Reading an antibody interface, mutant by mutant

The target is UPF0235 protein E6G90_06075 from an Alphaproteobacteria bacterium. The site combines a helix near the end of its sequence, the tail beyond it, and a loop and strand near the beginning.

Target sequence: MPDHPLTLTGDGLRVAVRLAPQAKFDRLLGTAVAADGGRALKVSVTAPARGGRANEALLQLLARAWHLPRRNLSIVAGAASRNKTVRVTGDPGQLIAKLSAEIASLPGL

Starting antibody Fv: VH: QVQLVQSGAEVKKPGASVKVSCKVSGYNFTDLVMHWVRQAPGKGLEWMGGFFIEVSTGIYAQKFQGRVTMTEDTSTDTAYMELSSLRSEDTAVYYCATANLNHFLLRWFGPWGQGTLVTVSS VL: QSVVTQPPSVSAAPGQKVTISCSGSSSTIGGRYVSWYQQLPGTAPKLLIYDNNKRPSGIPDRFSGSKSGTSATLGITGLQTGDEADYYCGTVDSIRKEAVFGGGTKLTVL

Numbering runs sequentially along each chain. All structures and binding effects here are model predictions, not experimental findings. Each mutant is built on and compared with the working design, the best so far.

Problem: Heavy-chain Phe104, in CDR-H3, rests against target His4. What follows from changing phenylalanine 104 to leucine?

Solution: Predicted affinity is about level, and the mutation is not kept. Leucine still meets target His4, touches Ile103 and makes a backbone hydrogen bond to Asp3, so the ring seems dispensable.

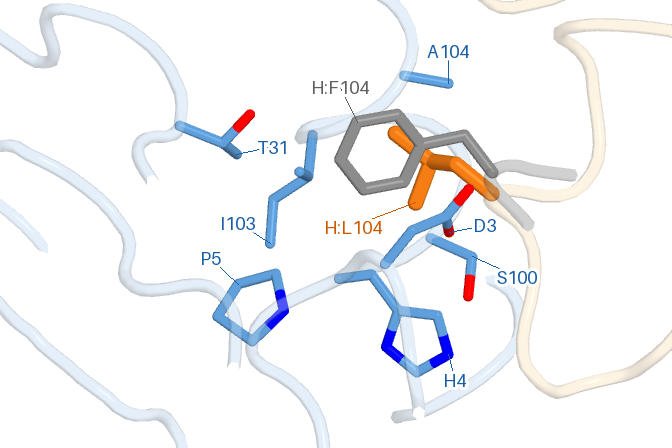
Heavy-chain phenylalanine 104 (gray) to leucine (orange), with target residues including Asp3, His4 and Ile103 in blue. These views use one predicted model apiece and draw its polar contacts as dashes; some don't hold up in repeat predictions, and the text doesn't count them.

Problem: Heavy-chain Phe52, in CDR-H2, covers target Ile96, Ala97 and Ser100. Heavy-chain Asn102 touches target Pro2 and pairs backbones with Asp3. What if we change phenylalanine 52 to tryptophan and asparagine 102 to aspartate?

Solution: Predicted affinity falls sharply, and no reliable pose emerges. The larger ring may crowd the helix, or the new acid may repel target Asp3.

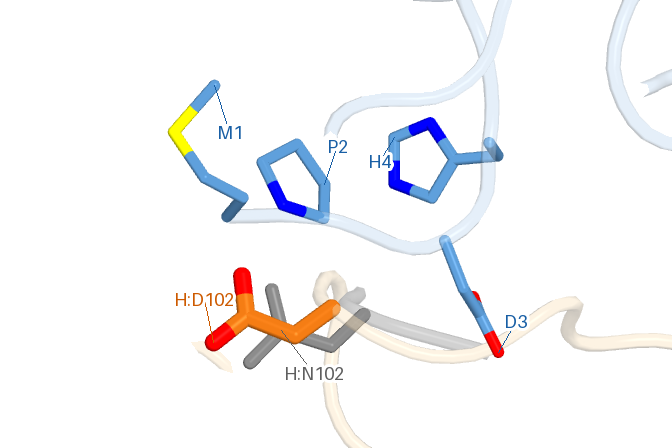
Heavy-chain asparagine 102 to aspartate, with target Pro2, Asp3 and His4.

Problem: This mutant changes the helix-facing heavy-chain phenylalanine 52 to tyrosine, plus light-chain glycine 31 to arginine and serine 94 to threonine. The glycine pairs backbones with target Gly108, and the serine touches target Ser105. How does it fare?

Solution: It is far inferior by the score and cannot be placed confidently. Each mutation adds bulk, so crowding is plausible, but none can be singled out.

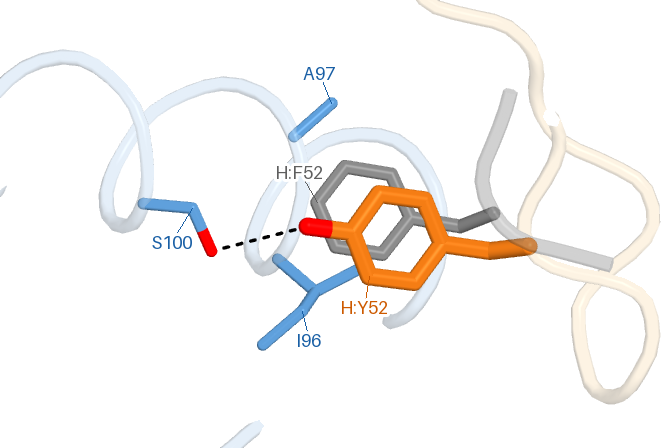
Heavy-chain phenylalanine 52 to tyrosine, with target Ile96, Ala97 and Ser100.

Problem: Heavy-chain Leu105 contacts target Ser100, and light-chain Tyr33 contacts target Gly108. What about leucine 105 to isoleucine with tyrosine 33 to methionine?

Solution: The predicted effect is neutral, so the working design stands. Both hydrophobic replacements preserve those contacts, perhaps explaining the tolerance, although heavy-chain Arg107 loses its salt bridge to target Asp3.

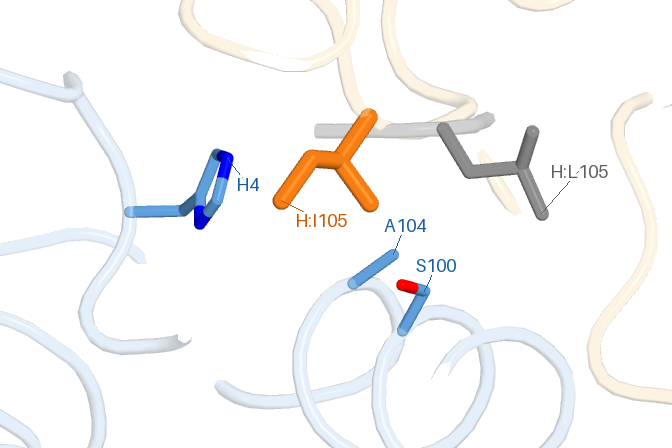
Heavy-chain leucine 105 to isoleucine, with target His4, Ser100 and Ala104.

Problem: Heavy-chain Asn102 lies against target Pro2 and Asp3, while light-chain Ile95 has no lasting contact. What comes of asparagine 102 to glycine with isoleucine 95 to serine?

Solution: Predicted affinity decreases. Neither new residue holds the target, and heavy-chain Leu101 loses its backbone hydrogen bond to target His4. Glycine may loosen CDR-H3, though the serine could also contribute.

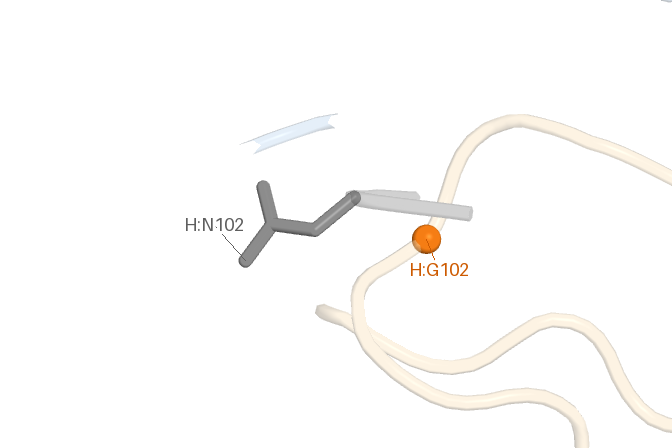
Heavy-chain asparagine 102 to glycine, with the old binder overlaid on the new pose and no target residue near enough to draw.

Problem: Heavy-chain Glu54, Ile59 and Leu105 touch target Leu8, Ala97 and Ser100, respectively. What happens on changing glutamate 54 to tryptophan, isoleucine 59 to tryptophan and leucine 105 to phenylalanine?

Solution: Predicted affinity rises, and all three enter the working design. Each keeps its partner, while heavy-chain Trp54 adds target Thr9 and heavy-chain Trp59 adds target Ala101. Broad rings may cover the helix's small side chains better, but the credit belongs to the set.

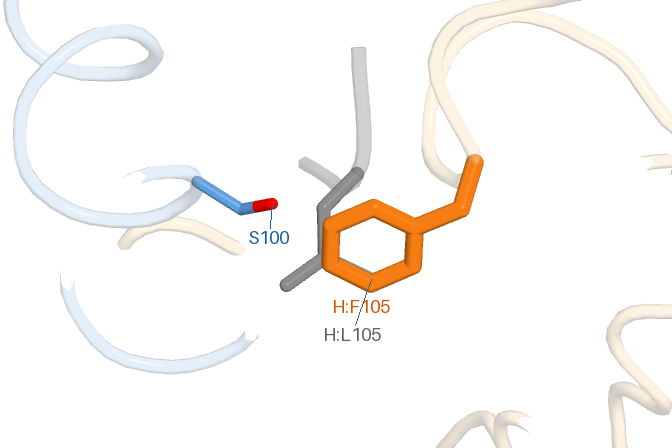
Heavy-chain leucine 105 to phenylalanine, with target Ser100.

Problem: Light-chain Ser94, in CDR-L3, sits against target Ser105. What does serine 94 to methionine do?

Solution: The predicted effect is negative. Methionine also reaches target Leu106 and Pro107, but heavy-chain Trp59 leaves target Ala97, suggesting that the longer side chain shifts the fit.

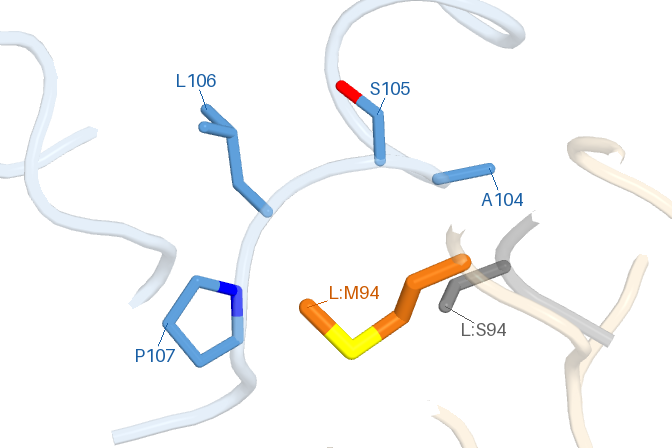
Light-chain serine 94 to methionine, with target Ser105, Leu106 and Pro107.

Problem: Heavy-chain Trp54 touches target Leu8 and Thr9, heavy-chain Val55 touches target Leu8, Pro92 and Gly93, and light-chain Ser94 meets target Ser105. How do tryptophan 54 to phenylalanine, valine 55 to leucine and serine 94 to asparagine fare together?

Solution: Predicted affinity falls steeply. Without a dependable pose, contacts cannot reveal the cause.

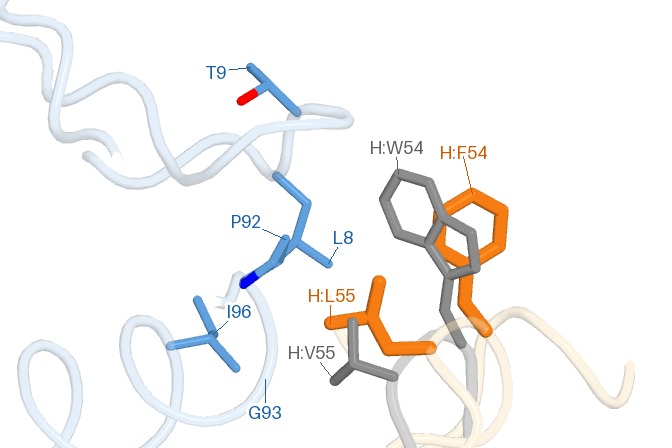
Heavy-chain valine 55 to leucine and tryptophan 54 to phenylalanine, with target Leu8, Thr9, Pro92 and Gly93.

Problem: What if light-chain serine 94, beside target Ser105, changes to phenylalanine?

Solution: This mutant is inferior by the score. The ring finds no additional partner, and heavy-chain Trp59 again loses target Ala97. The position seems to suit a small residue.

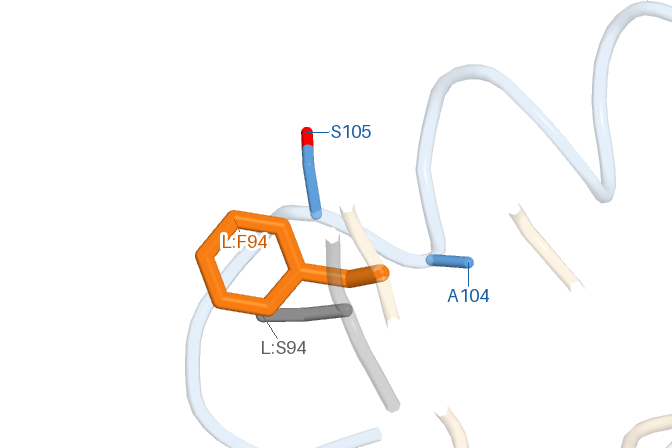
Light-chain serine 94 to phenylalanine, with target Ala104 and Ser105.

Problem: Heavy-chain Trp54 lies on target Leu8 and Thr9. What results from reverting tryptophan 54 to glutamate?

Solution: Predicted affinity increases, and the reversion is kept. Glutamate touches only target Leu8, while light-chain Arg32 moves its hydrogen bond from the backbone of target Ala104 to that of Ser105. The earlier gain therefore probably came from heavy-chain Trp59, Phe105 or both.

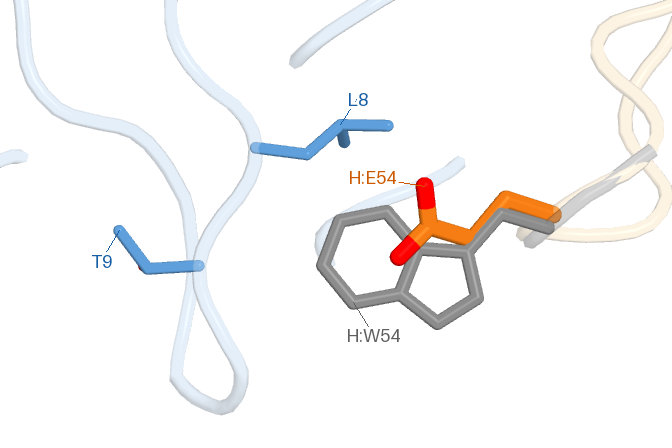
Heavy-chain tryptophan 54 to glutamate, with target Leu8 and Thr9.

Problem: Heavy-chain Asn102 shares a backbone hydrogen bond with target Asp3. What is the effect of asparagine 102 to phenylalanine?

Solution: Predicted affinity falls. The ring meets target His4 and Ile96, but heavy-chain residues 102 and 104 both lose their bonds to target Asp3. Asparagine may support a loop shape that aspartate, glycine and phenylalanine do not.

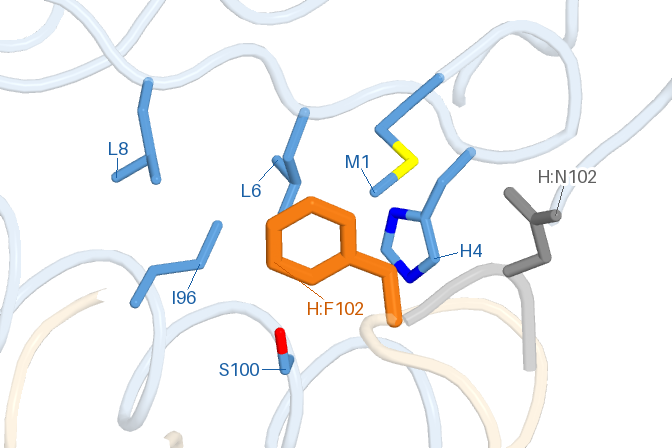
Heavy-chain asparagine 102 to phenylalanine, with the old binder overlaid on the new pose near target His4 and Ile96.

Problem: Heavy-chain Ala99 makes no persistent target contact, and heavy-chain Phe105 rests on target Ser100. What about alanine 99 to asparagine with phenylalanine 105 to isoleucine?

Solution: The predicted effect is strongly negative. Isoleucine only grazes target Ser100, asparagine stays out of contact, and CDR-H3 loses backbone bonds to target Asp3 and His4. Since isoleucine was tolerated earlier, asparagine may be distorting the loop, though losing the ring could also matter.

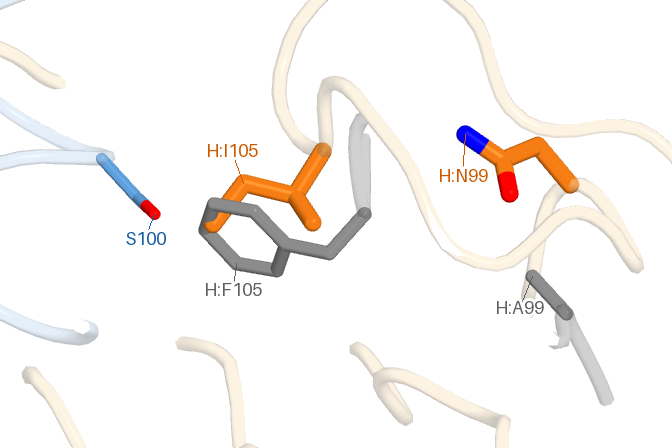
Heavy-chain phenylalanine 105 to isoleucine and alanine 99 to asparagine, with target Ser100.

Problem: Heavy-chain Leu101 bonds through its backbone to target His4. Heavy-chain Phe104 bonds likewise to target Asp3 and touches His4, Ser100, Ile103, Ala104 and Leu109. What follows from leucine 101 to arginine with phenylalanine 104 to leucine?

Solution: Superior by the score, this becomes the working design. Both backbone bonds survive, the new leucine leans on target Ala104, and heavy-chain Trp59 gains target Lys98. The leucine alone was neutral earlier, which hints at arginine, but the background has since changed.

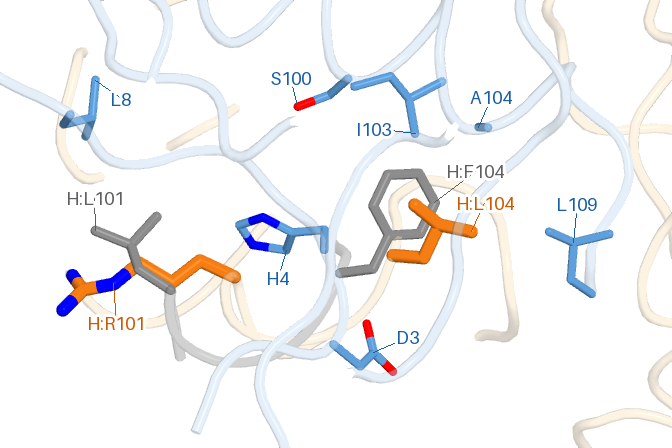
Heavy-chain phenylalanine 104 to leucine and leucine 101 to arginine, with target Asp3, His4 and Ala104.

Problem: Heavy-chain Glu54 touches target Leu8. What does glutamate 54 to tryptophan do in this setting?

Solution: Predicted affinity rises, and tryptophan is carried forward. It merely brushes target Leu8 and Ile96, while target Ala104 passes from heavy-chain Leu104 to Phe105. These contacts do not explain the reversed preference, which may depend on the altered CDR-H3.

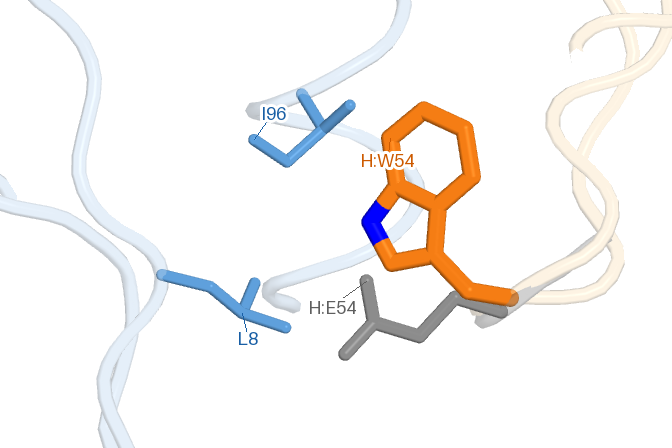
Heavy-chain glutamate 54 to tryptophan, with target Leu8 and Ile96.

Problem: Light-chain Lys97 lies along target Ala101 and Glu102. How does lysine 97 to glutamate fare?

Solution: Predicted affinity decreases. The packing remains, but the new negative charge sits near target Glu102 and probably repels it.

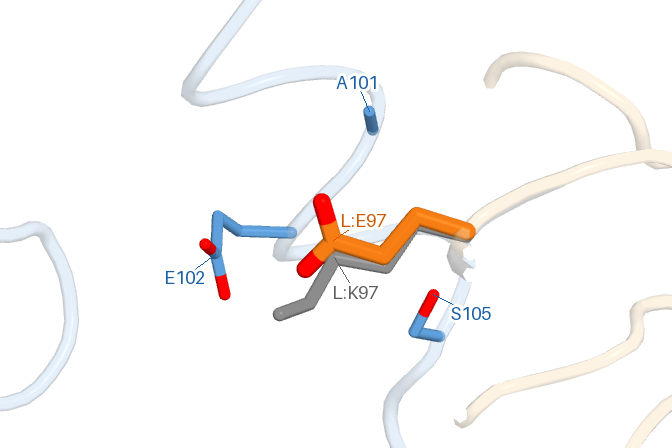
Light-chain lysine 97 to glutamate, with target Ala101, Glu102 and Ser105.

The best design, far superior to the start by the score, carries heavy-chain Trp54, Trp59, Arg101, Leu104 and Phe105 with an unchanged light chain.

Final sequence: VH: QVQLVQSGAEVKKPGASVKVSCKVSGYNFTDLVMHWVRQAPGKGLEWMGGFFIWVSTGWYAQKFQGRVTMTEDTSTDTAYMELSSLRSEDTAVYYCATANRNHLFLRWFGPWGQGTLVTVSS VL: QSVVTQPPSVSAAPGQKVTISCSGSSSTIGGRYVSWYQQLPGTAPKLLIYDNNKRPSGIPDRFSGSKSGTSATLGITGLQTGDEADYYCGTVDSIRKEAVFGGGTKLTVL

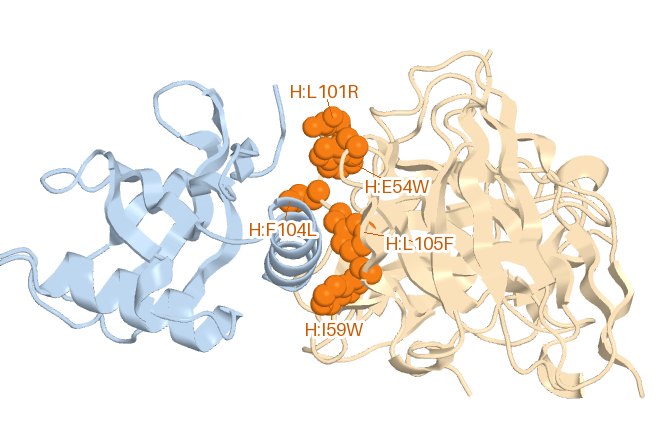
The final complex, with the target pale blue, the binder pale orange and the changed side chains as orange spheres.

Along the target helix, the predictions favor aromatic cover from heavy-chain Phe52, Trp59 and Phe105, with the compact heavy-chain Val55 near target Leu8 and Gly93. At target Asp3 and His4, they favor backbone hydrogen bonds from heavy-chain Arg101, Asn102 and a hydrophobic residue 104, alongside the salt bridge from heavy-chain Arg107. The preference at heavy-chain position 54 varies with context. On the light chain, they favor a small Ser94 and a positive Lys97, with Gly31 against the target's tail.

They disfavor bulk at light-chain position 94, an acid facing target Glu102, and replacing heavy-chain Asn102. Enlarging heavy-chain Phe52, Val55 or Ala99, or light-chain Gly31, also looks risky, although those mutations appear only in combination with others.